Biochemist: A phenylalanine sits among glutamates on the strands of our target, the glycine cleavage system H protein of Corynebacterium aurimucosum.

The target sequence is: MANLPSDFSYSEDHEWINATADSVVGSTVRIGITSVATDRLGEVVFAELPAVGDTVEHGETCGEVESTKSVSDLYSPVTGTVTAVNEGVHDDYAVINNDPFGEGWLFEVEVTEAGELMTADEYASANGVD

The starting minibinder, 70 residues long, is: SNEERKEALKMINELFEMLYKIEDEKEFLKVFRILIRLIIAQGGAFPDEMKEAIELRKEFMKKVKAEENQ

This is the structural model for those sequences.
């Protein structure tokens, strides 16, 4: 159901980072939203992502994800500079629903500071998906 | 209400008419986003219109990508 990668970190705002919490700062990481988020949102129909070169701050909005049911803010789980954006999601946003932890990645950040991060087990327990 | 739903449908149809004419990617996506938000605000009353909007965007982006690869 959740199928959360065990080597990722997770925020309370339902974002993942493809690194463990103790390895995030000083690294360039990929960020996306979890299957828990996409299950609650439904079919994603639009996403507004930060741009390469933007500064993002942990716990602050940096974009939006819009579904057939709702508009939700996209937060960053880290502070740093955006180094890449997944342009492929703009071709078909359904990849966010279908492969949230892989092809559904959203942006990359060169990280200077991390927010509060959970392990996969902590995130699963907090959201009742274990 | 029934009257609010009629007004929303009229606006939805007007936004579709605009989308079918817009060729600029930036302008298209602006209007598309307005349309999607209007449909969302109607709480599921217009599922066919949502489906049409999604398909229209997909077809529009195929054209944009094809032109970039020319």
């Amino acid at each position: 159901m959740a199928n959360l990668p065990s080597d990722f970190s997770y925020s309370e705002d339902h974002e993942w980072i493809n690194a463990t919490a103790d390895s995030v700062v000083g690294s360039t990481v990929r960020i996306g939203i979890t299957s828990v988020a996409t299950d609650r949102l439904g079919e994603v129909v639009f996403a507004e992502l930060p741009a390469v070169g933007d500064t993002v701050e942990h716990g602050e909005t940096c974009g939006e994800v819009e579904s057939t049911k709702s508009v939700s803010d996209l937060y960053s789980p880290v502070t740093g500079t955006v180094t890449a954006v997944n342009e492929g999601v703009h071709d078909d946003y359904a990849v966010i629903n279908n492969d949230p932890f892989g092809e559904g990645w959203l942006f990359e950040v060169e990280v200077t500071e991390a927010g509060e991060l959970m392990t996969a087990d902590e995130y699963a327990s907090a959201n009742g998906v274990d | 209400s029934n009257e609010e739903r009629k007004e929303a449908l009229k606006m939805i149809n007007e936004l579709f008419e605009m989308l079918y004419k817009i060729e600029d990617e930036k302008e298209f996506l602006k209007v598309f986003r307005i349309l999607i938000r209007l449909i969302i605000a109607q709480g599921g009353a217009f599922p066919d219109e949502m489906k049409e909007a999604i398909e229209l965007r997909k077809e529009f982006m195929k054209k944009v990508k094809a032109e970039e690869n020319q």

How do they meet?

Structural biologist: The binder's second helix lies across that phenylalanine, target Phe46, along with Val45, Glu48, Glu64 and Glu66. Its third helix reaches target Thr68 and the stretch from His90 to Tyr93. All structures and binding effects here are computed predictions, not experimental findings.

Biochemist: The first step is Arg33Met, in the binder's second helix. Does it improve on the starting design, our baseline?

Structural biologist: No, predicted binding declines sharply. Arg33 rests against target Phe46 and forms salt bridges with Glu48, Glu64 and Glu66. With methionine, no reliable docking emerges, probably because it offers those carboxylates neither charge nor hydrogen bonds.

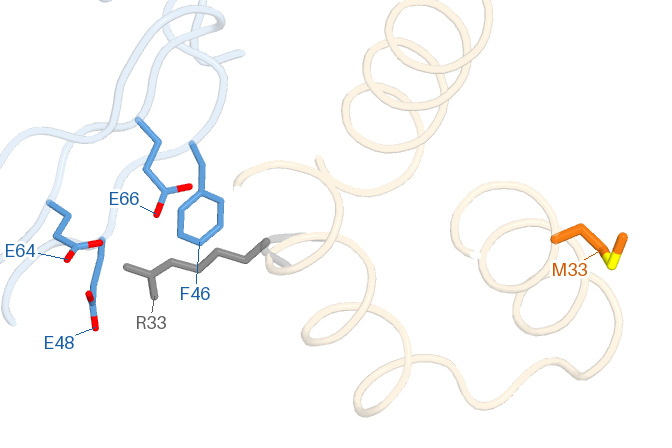
Arg33Met is laid onto the earlier pose beside target Phe46, Glu48, Glu64 and Glu66, with the old side chain gray, the new one orange and target residues blue. Here and below, any dashes link polar atoms that lie close in one sampled model; the text goes by what most predictions agree on, which may be fewer bonds.

Biochemist: Does Arg37Lys, a turn further along, tend to improve or spoil binding?

Structural biologist: It improves predicted binding and becomes the baseline. Lysine keeps arginine's salt bridges to target Glu64 and Glu66 and its contact with Val71, and also packs against Glu66. The slimmer cation may fit better here.

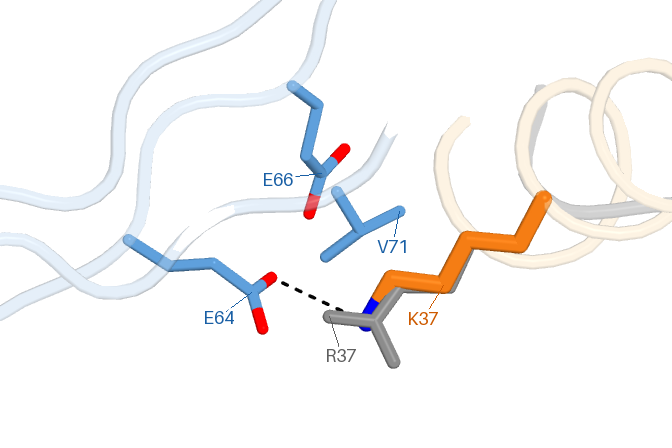
Arg37Lys is shown with target Glu64, Glu66 and Val71.

Biochemist: Would Leu29Met/Met50Asn, in the second and third helices, raise or lower binding?

Structural biologist: Lower it greatly, the prediction says. Leu29 grazes target Phe46 and Met50 lies against Thr68, whereas the variant has no dependable placement. Short, polar asparagine may lose that packing, but either mutation could be responsible.

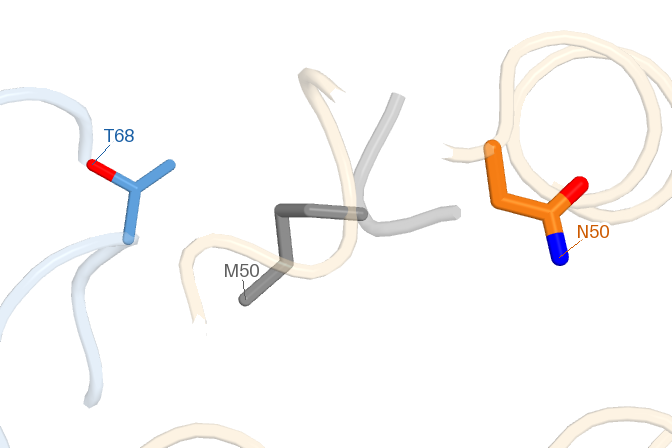
Met50Asn is laid onto the earlier pose beside target Thr68.

Biochemist: Does the Lys58Arg version, changed in the third helix, bind better than the baseline?

Structural biologist: No, modelled binding declines. Lys58, salt-bridged to target Asp92 at the start, only brushes it in this baseline, and arginine brushes Glu43 instead. Such faint contacts don't explain the loss.

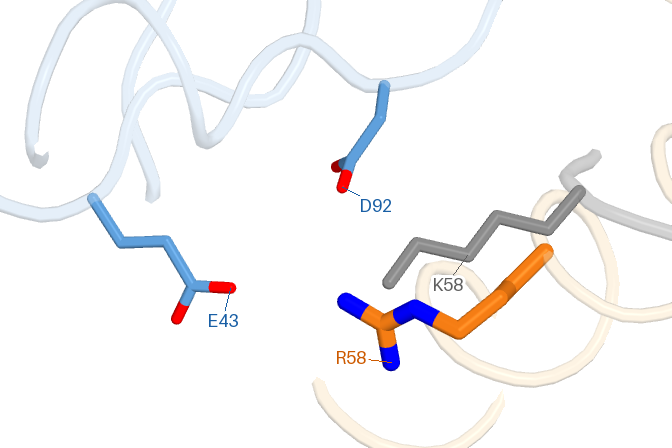
Lys58Arg is shown with target Glu43 and Asp92.

Biochemist: Does Phe32Leu, in the second helix, help or spoil binding?

Structural biologist: It spoils predicted binding badly. Phe32 packs against target Phe46, and with leucine the binder finds no convincing position. Leucine is hydrophobic too, so I infer that the ring's size or flat face matters.

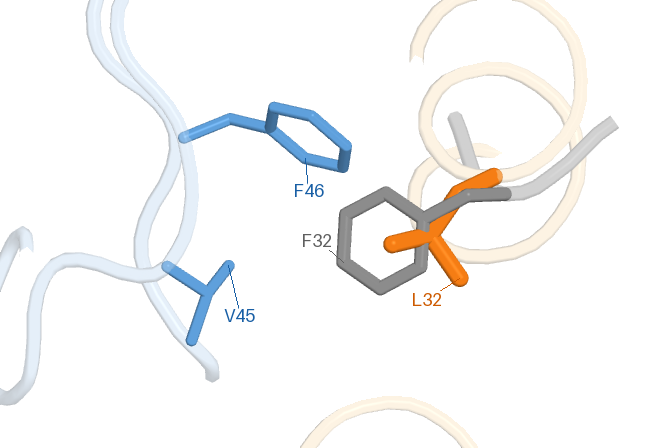
Phe32Leu is shown with target Val45 and Phe46.

Biochemist: Would Glu68Arg, near the end of the third helix, raise or lower binding?

Structural biologist: Neither; it is expected to leave binding about unchanged. Neither side chain holds a lasting contact with the target, which may be why reversing the charge matters so little. The baseline keeps Glu68.

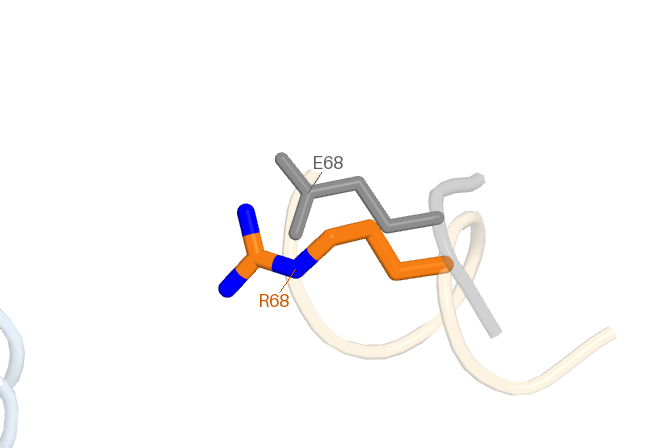
Glu68Arg is shown with no target residue close enough to draw.

Biochemist: Is binding improved with Lys6Arg, in the first helix?

Structural biologist: No, computed binding is on a par. The swap preserves the charge, and neither residue engages the target consistently. Lys6 stays.

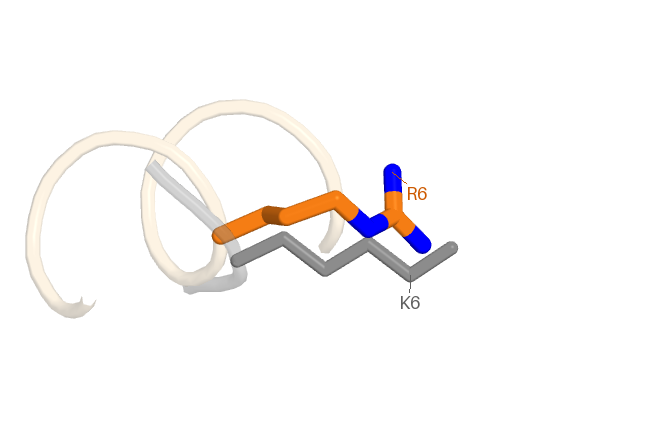
Lys6Arg is shown with no target residue near enough to draw.

Biochemist: Does Ile36Arg, in the second helix, tend to improve or spoil binding?

Structural biologist: It spoils it severely in the prediction. In this baseline Ile36 sits against target Glu66, and arginine leaves the docking uncertain. A nearby acid might seem inviting, but a long, charged side chain may not fit where a compact hydrophobic one packs.

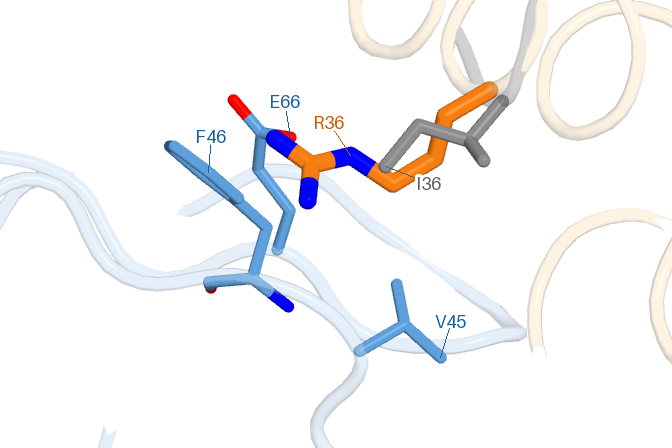
Ile36Arg is laid onto the earlier pose beside target Val45, Phe46 and Glu66.

Biochemist: Would Ile36Ala raise or lower binding?

Structural biologist: Lower it, by a large predicted margin. Isoleucine's packing against target Glu66 again gives way to an unsettled complex. Alanine probably leaves a gap, so together with arginine it suggests a need for hydrophobic bulk of a particular size.

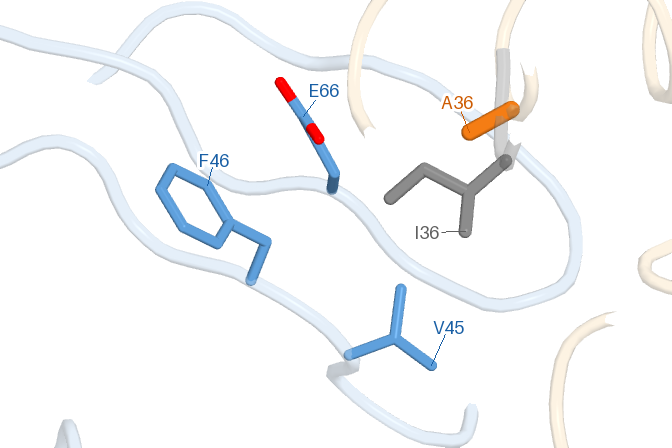
Ile36Ala is laid onto the earlier pose beside target Val45, Phe46 and Glu66.

Biochemist: Does Leu29Glu/Arg57Pro, spanning the second and third helices, improve on the baseline?

Structural biologist: No, predicted binding falls steeply. Leu29 skims target Phe46, while Arg57 hydrogen-bonds to the His90 backbone and to Tyr93, also lying against that tyrosine. The variant has no trustworthy placement. Proline cannot donate those bonds and may distort the helix, though this step doesn't separate the mutations.

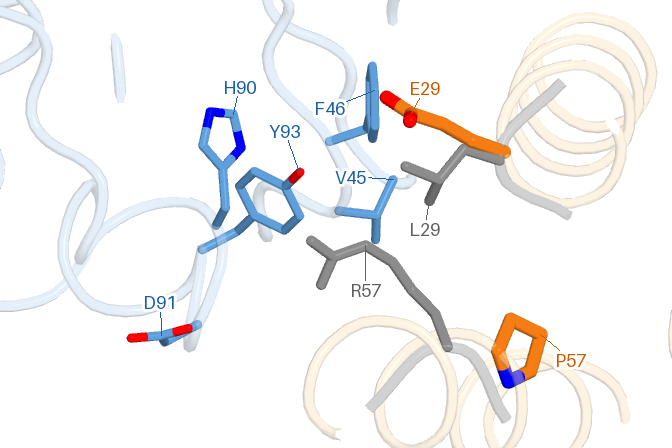
Leu29Glu/Arg57Pro is shown with target Val45, Phe46, His90, Asp91 and Tyr93.

Biochemist: Does Lys65Tyr, late in the third helix, improve or spoil binding?

Structural biologist: It spoils modelled binding badly. Lys65 forms a salt bridge with target Asp91, and with tyrosine no clear binding arrangement appears. Losing the charge pair is a plausible cause, as is adding a bulky ring.

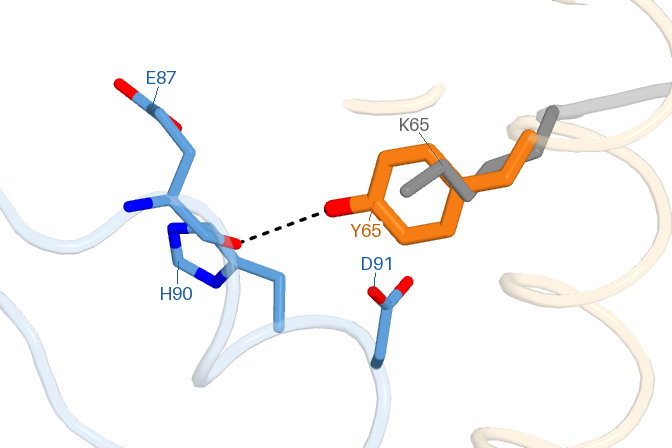
Lys65Tyr is shown with target Glu87, His90 and Asp91.

Biochemist: Would Arg33Gln/Arg57Lys raise or lower binding?

Structural biologist: Neither; predicted binding is about level, so the baseline stands. Gln33 still packs against target Phe46 and replaces the salt bridges to Glu48, Glu64 and Glu66 with hydrogen bonds. Lys57 keeps the His90 backbone bond and Tyr93 packing but loses the hydrogen bond to Tyr93. Binder Leu29 also settles against target Phe46 and His90, and binder Met61 against Asp91. Given the methionine result, hydrogen bonding may matter more than charge at position 33, although these gains could mask a cost.

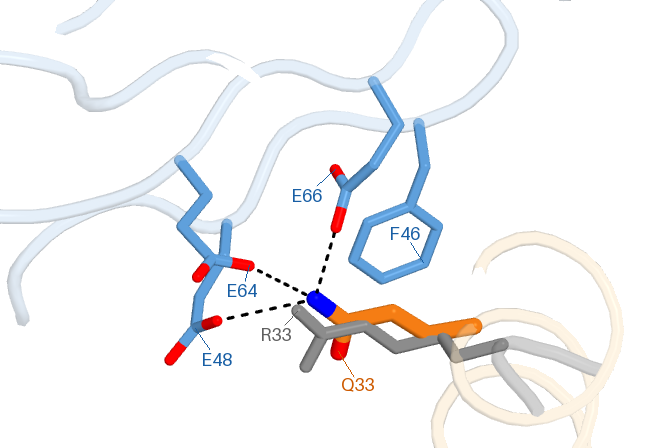
Arg33Gln is shown with target Phe46, Glu48, Glu64 and Glu66.

Biochemist: Does Leu29Ile, in the second helix, improve binding?

Structural biologist: Yes, predicted binding improves greatly, and this becomes the baseline. Leucine only grazes target Phe46, whereas isoleucine packs against it. The two are the same size, so branching nearer the backbone probably presents a better surface to the ring.

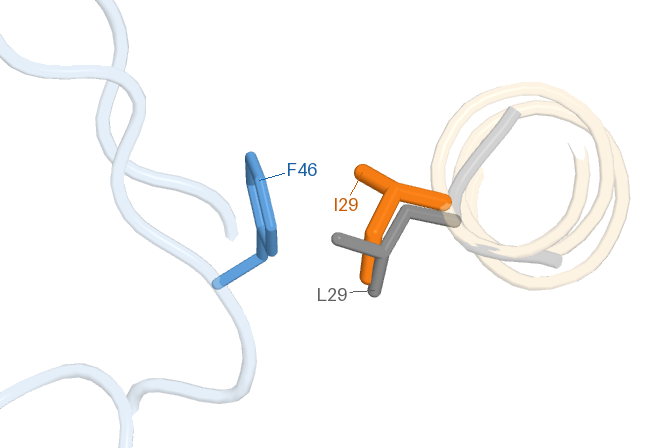
Leu29Ile is shown with target Phe46.

Biochemist: On this baseline, does Glu68Arg tend to improve or spoil binding?

Structural biologist: It seems to do neither in the prediction. Binder position 68 again lacks a persistent target contact with either residue, and the mutation is not adopted at this step.

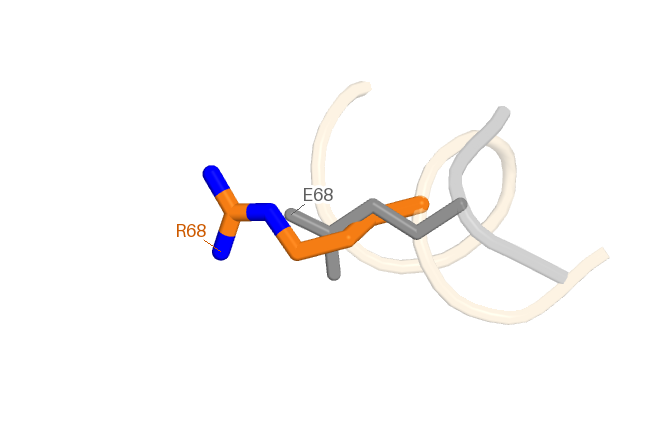
Glu68Arg is shown without target residues, none being close enough to draw.

Biochemist: Would Ile29Asp/Glu68Arg raise or lower binding?

Structural biologist: Raise it, the prediction says, and both mutations join the baseline. Asp29 packs against target Phe46 as isoleucine does, and position 68, previously unengaged, now forms a salt bridge to target Asp91, while binder Lys65 loses its own. Binder Glu25 gains a hydrogen bond to target His90, and binder Ile36 packs against Val45. Since Glu68Arg alone changes little, Asp29 appears to contribute, perhaps by shifting how the binder sits, but it may need Arg68 to do so.

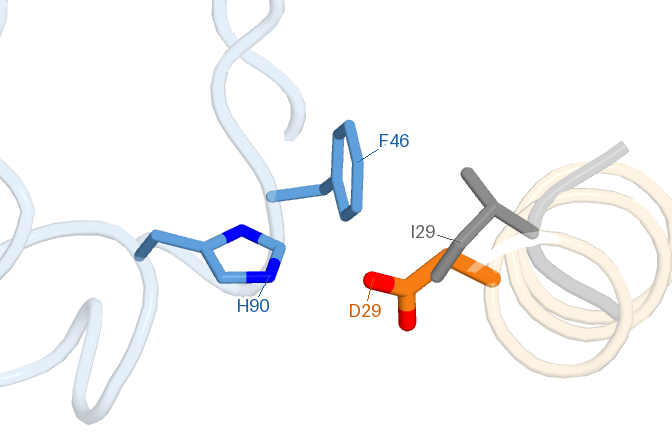
Ile29Asp is shown with target Phe46 and His90.

Biochemist: Does the Arg57Asn version, changed in the third helix, bind better?

Structural biologist: No, computed binding declines sharply. Arg57 hydrogen-bonds to the backbone of target His90 and rests on Tyr93, while asparagine scarcely reaches Val45 and Tyr93. It can donate hydrogen bonds but is probably too short, which fits lysine's keeping those contacts earlier.

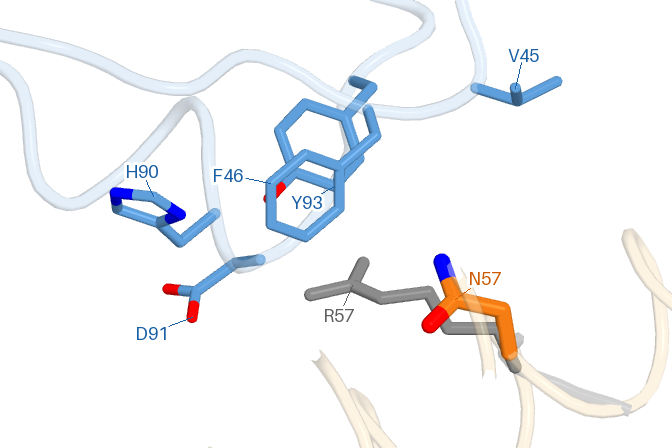
Arg57Asn is shown with target Val45, Phe46, His90, Asp91 and Tyr93.

Biochemist: Does Glu25Asp, early in the second helix, improve or spoil binding?

Structural biologist: It is predicted to spoil it, so Glu25 stays. The hydrogen bond to target His90 dwindles to a glancing touch. Aspartate has the same charge but one methylene fewer, which points to reach.

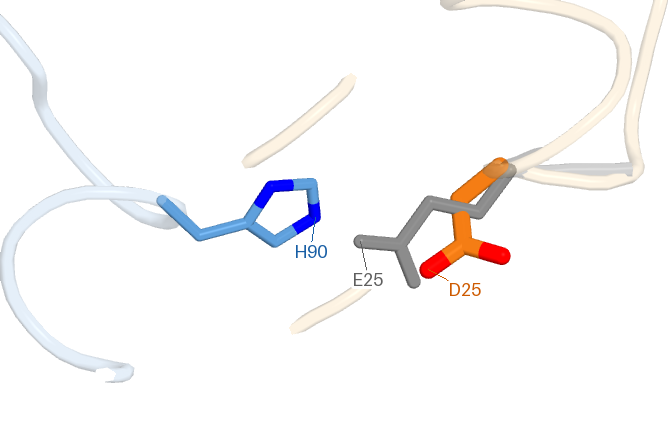
Glu25Asp is shown with target His90.

Biochemist: Which design comes out best overall?

Structural biologist: The one carrying Leu29Asp/Arg37Lys/Glu68Arg relative to the start. It is predicted to bind far better than the starting design, with a confidently modelled interface.

Its sequence is: SNEERKEALKMINELFEMLYKIEDEKEFDKVFRILIKLIIAQGGAFPDEMKEAIELRKEFMKKVKAERNQ

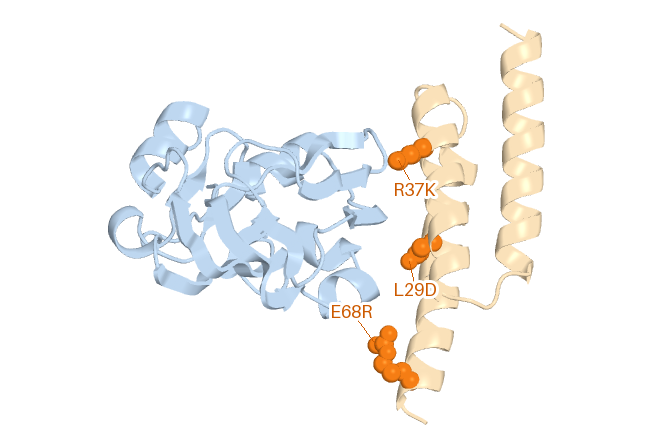
The final complex is shown with the target pale blue, the binder pale orange and the side chains that differ from the start as orange spheres.

Biochemist: What does this target want from a binder?

Structural biologist: The predictions favor close packing around target Val45 and Phe46, from an aromatic ring at binder position 32 and a medium-sized hydrophobic residue at 36. At 29, isoleucine outdoes leucine, and aspartate paired with Arg68 does better still. The target's glutamates call for long hydrogen-bond donors: lysine at 37 and arginine at 33, where glutamine is tolerated alongside Lys57.

Around target His90, the predictions favor reach, with glutamate at binder position 25 and a long cation at 57. Target Asp91 seems to want a positive partner, from 65 or 68. Binder Ile40, Met50, Ile54 and Met61 add packing, though none is varied alone.

They disfavor shortening 25 or 57, removing the ring at 32, methionine at 33, a tiny or long charged residue at 36, arginine at 58, and tyrosine in place of a salt-bridging Lys65. Even swaps that preserve charge or size can shift predicted binding, so length and shape deserve as much attention as chemical class.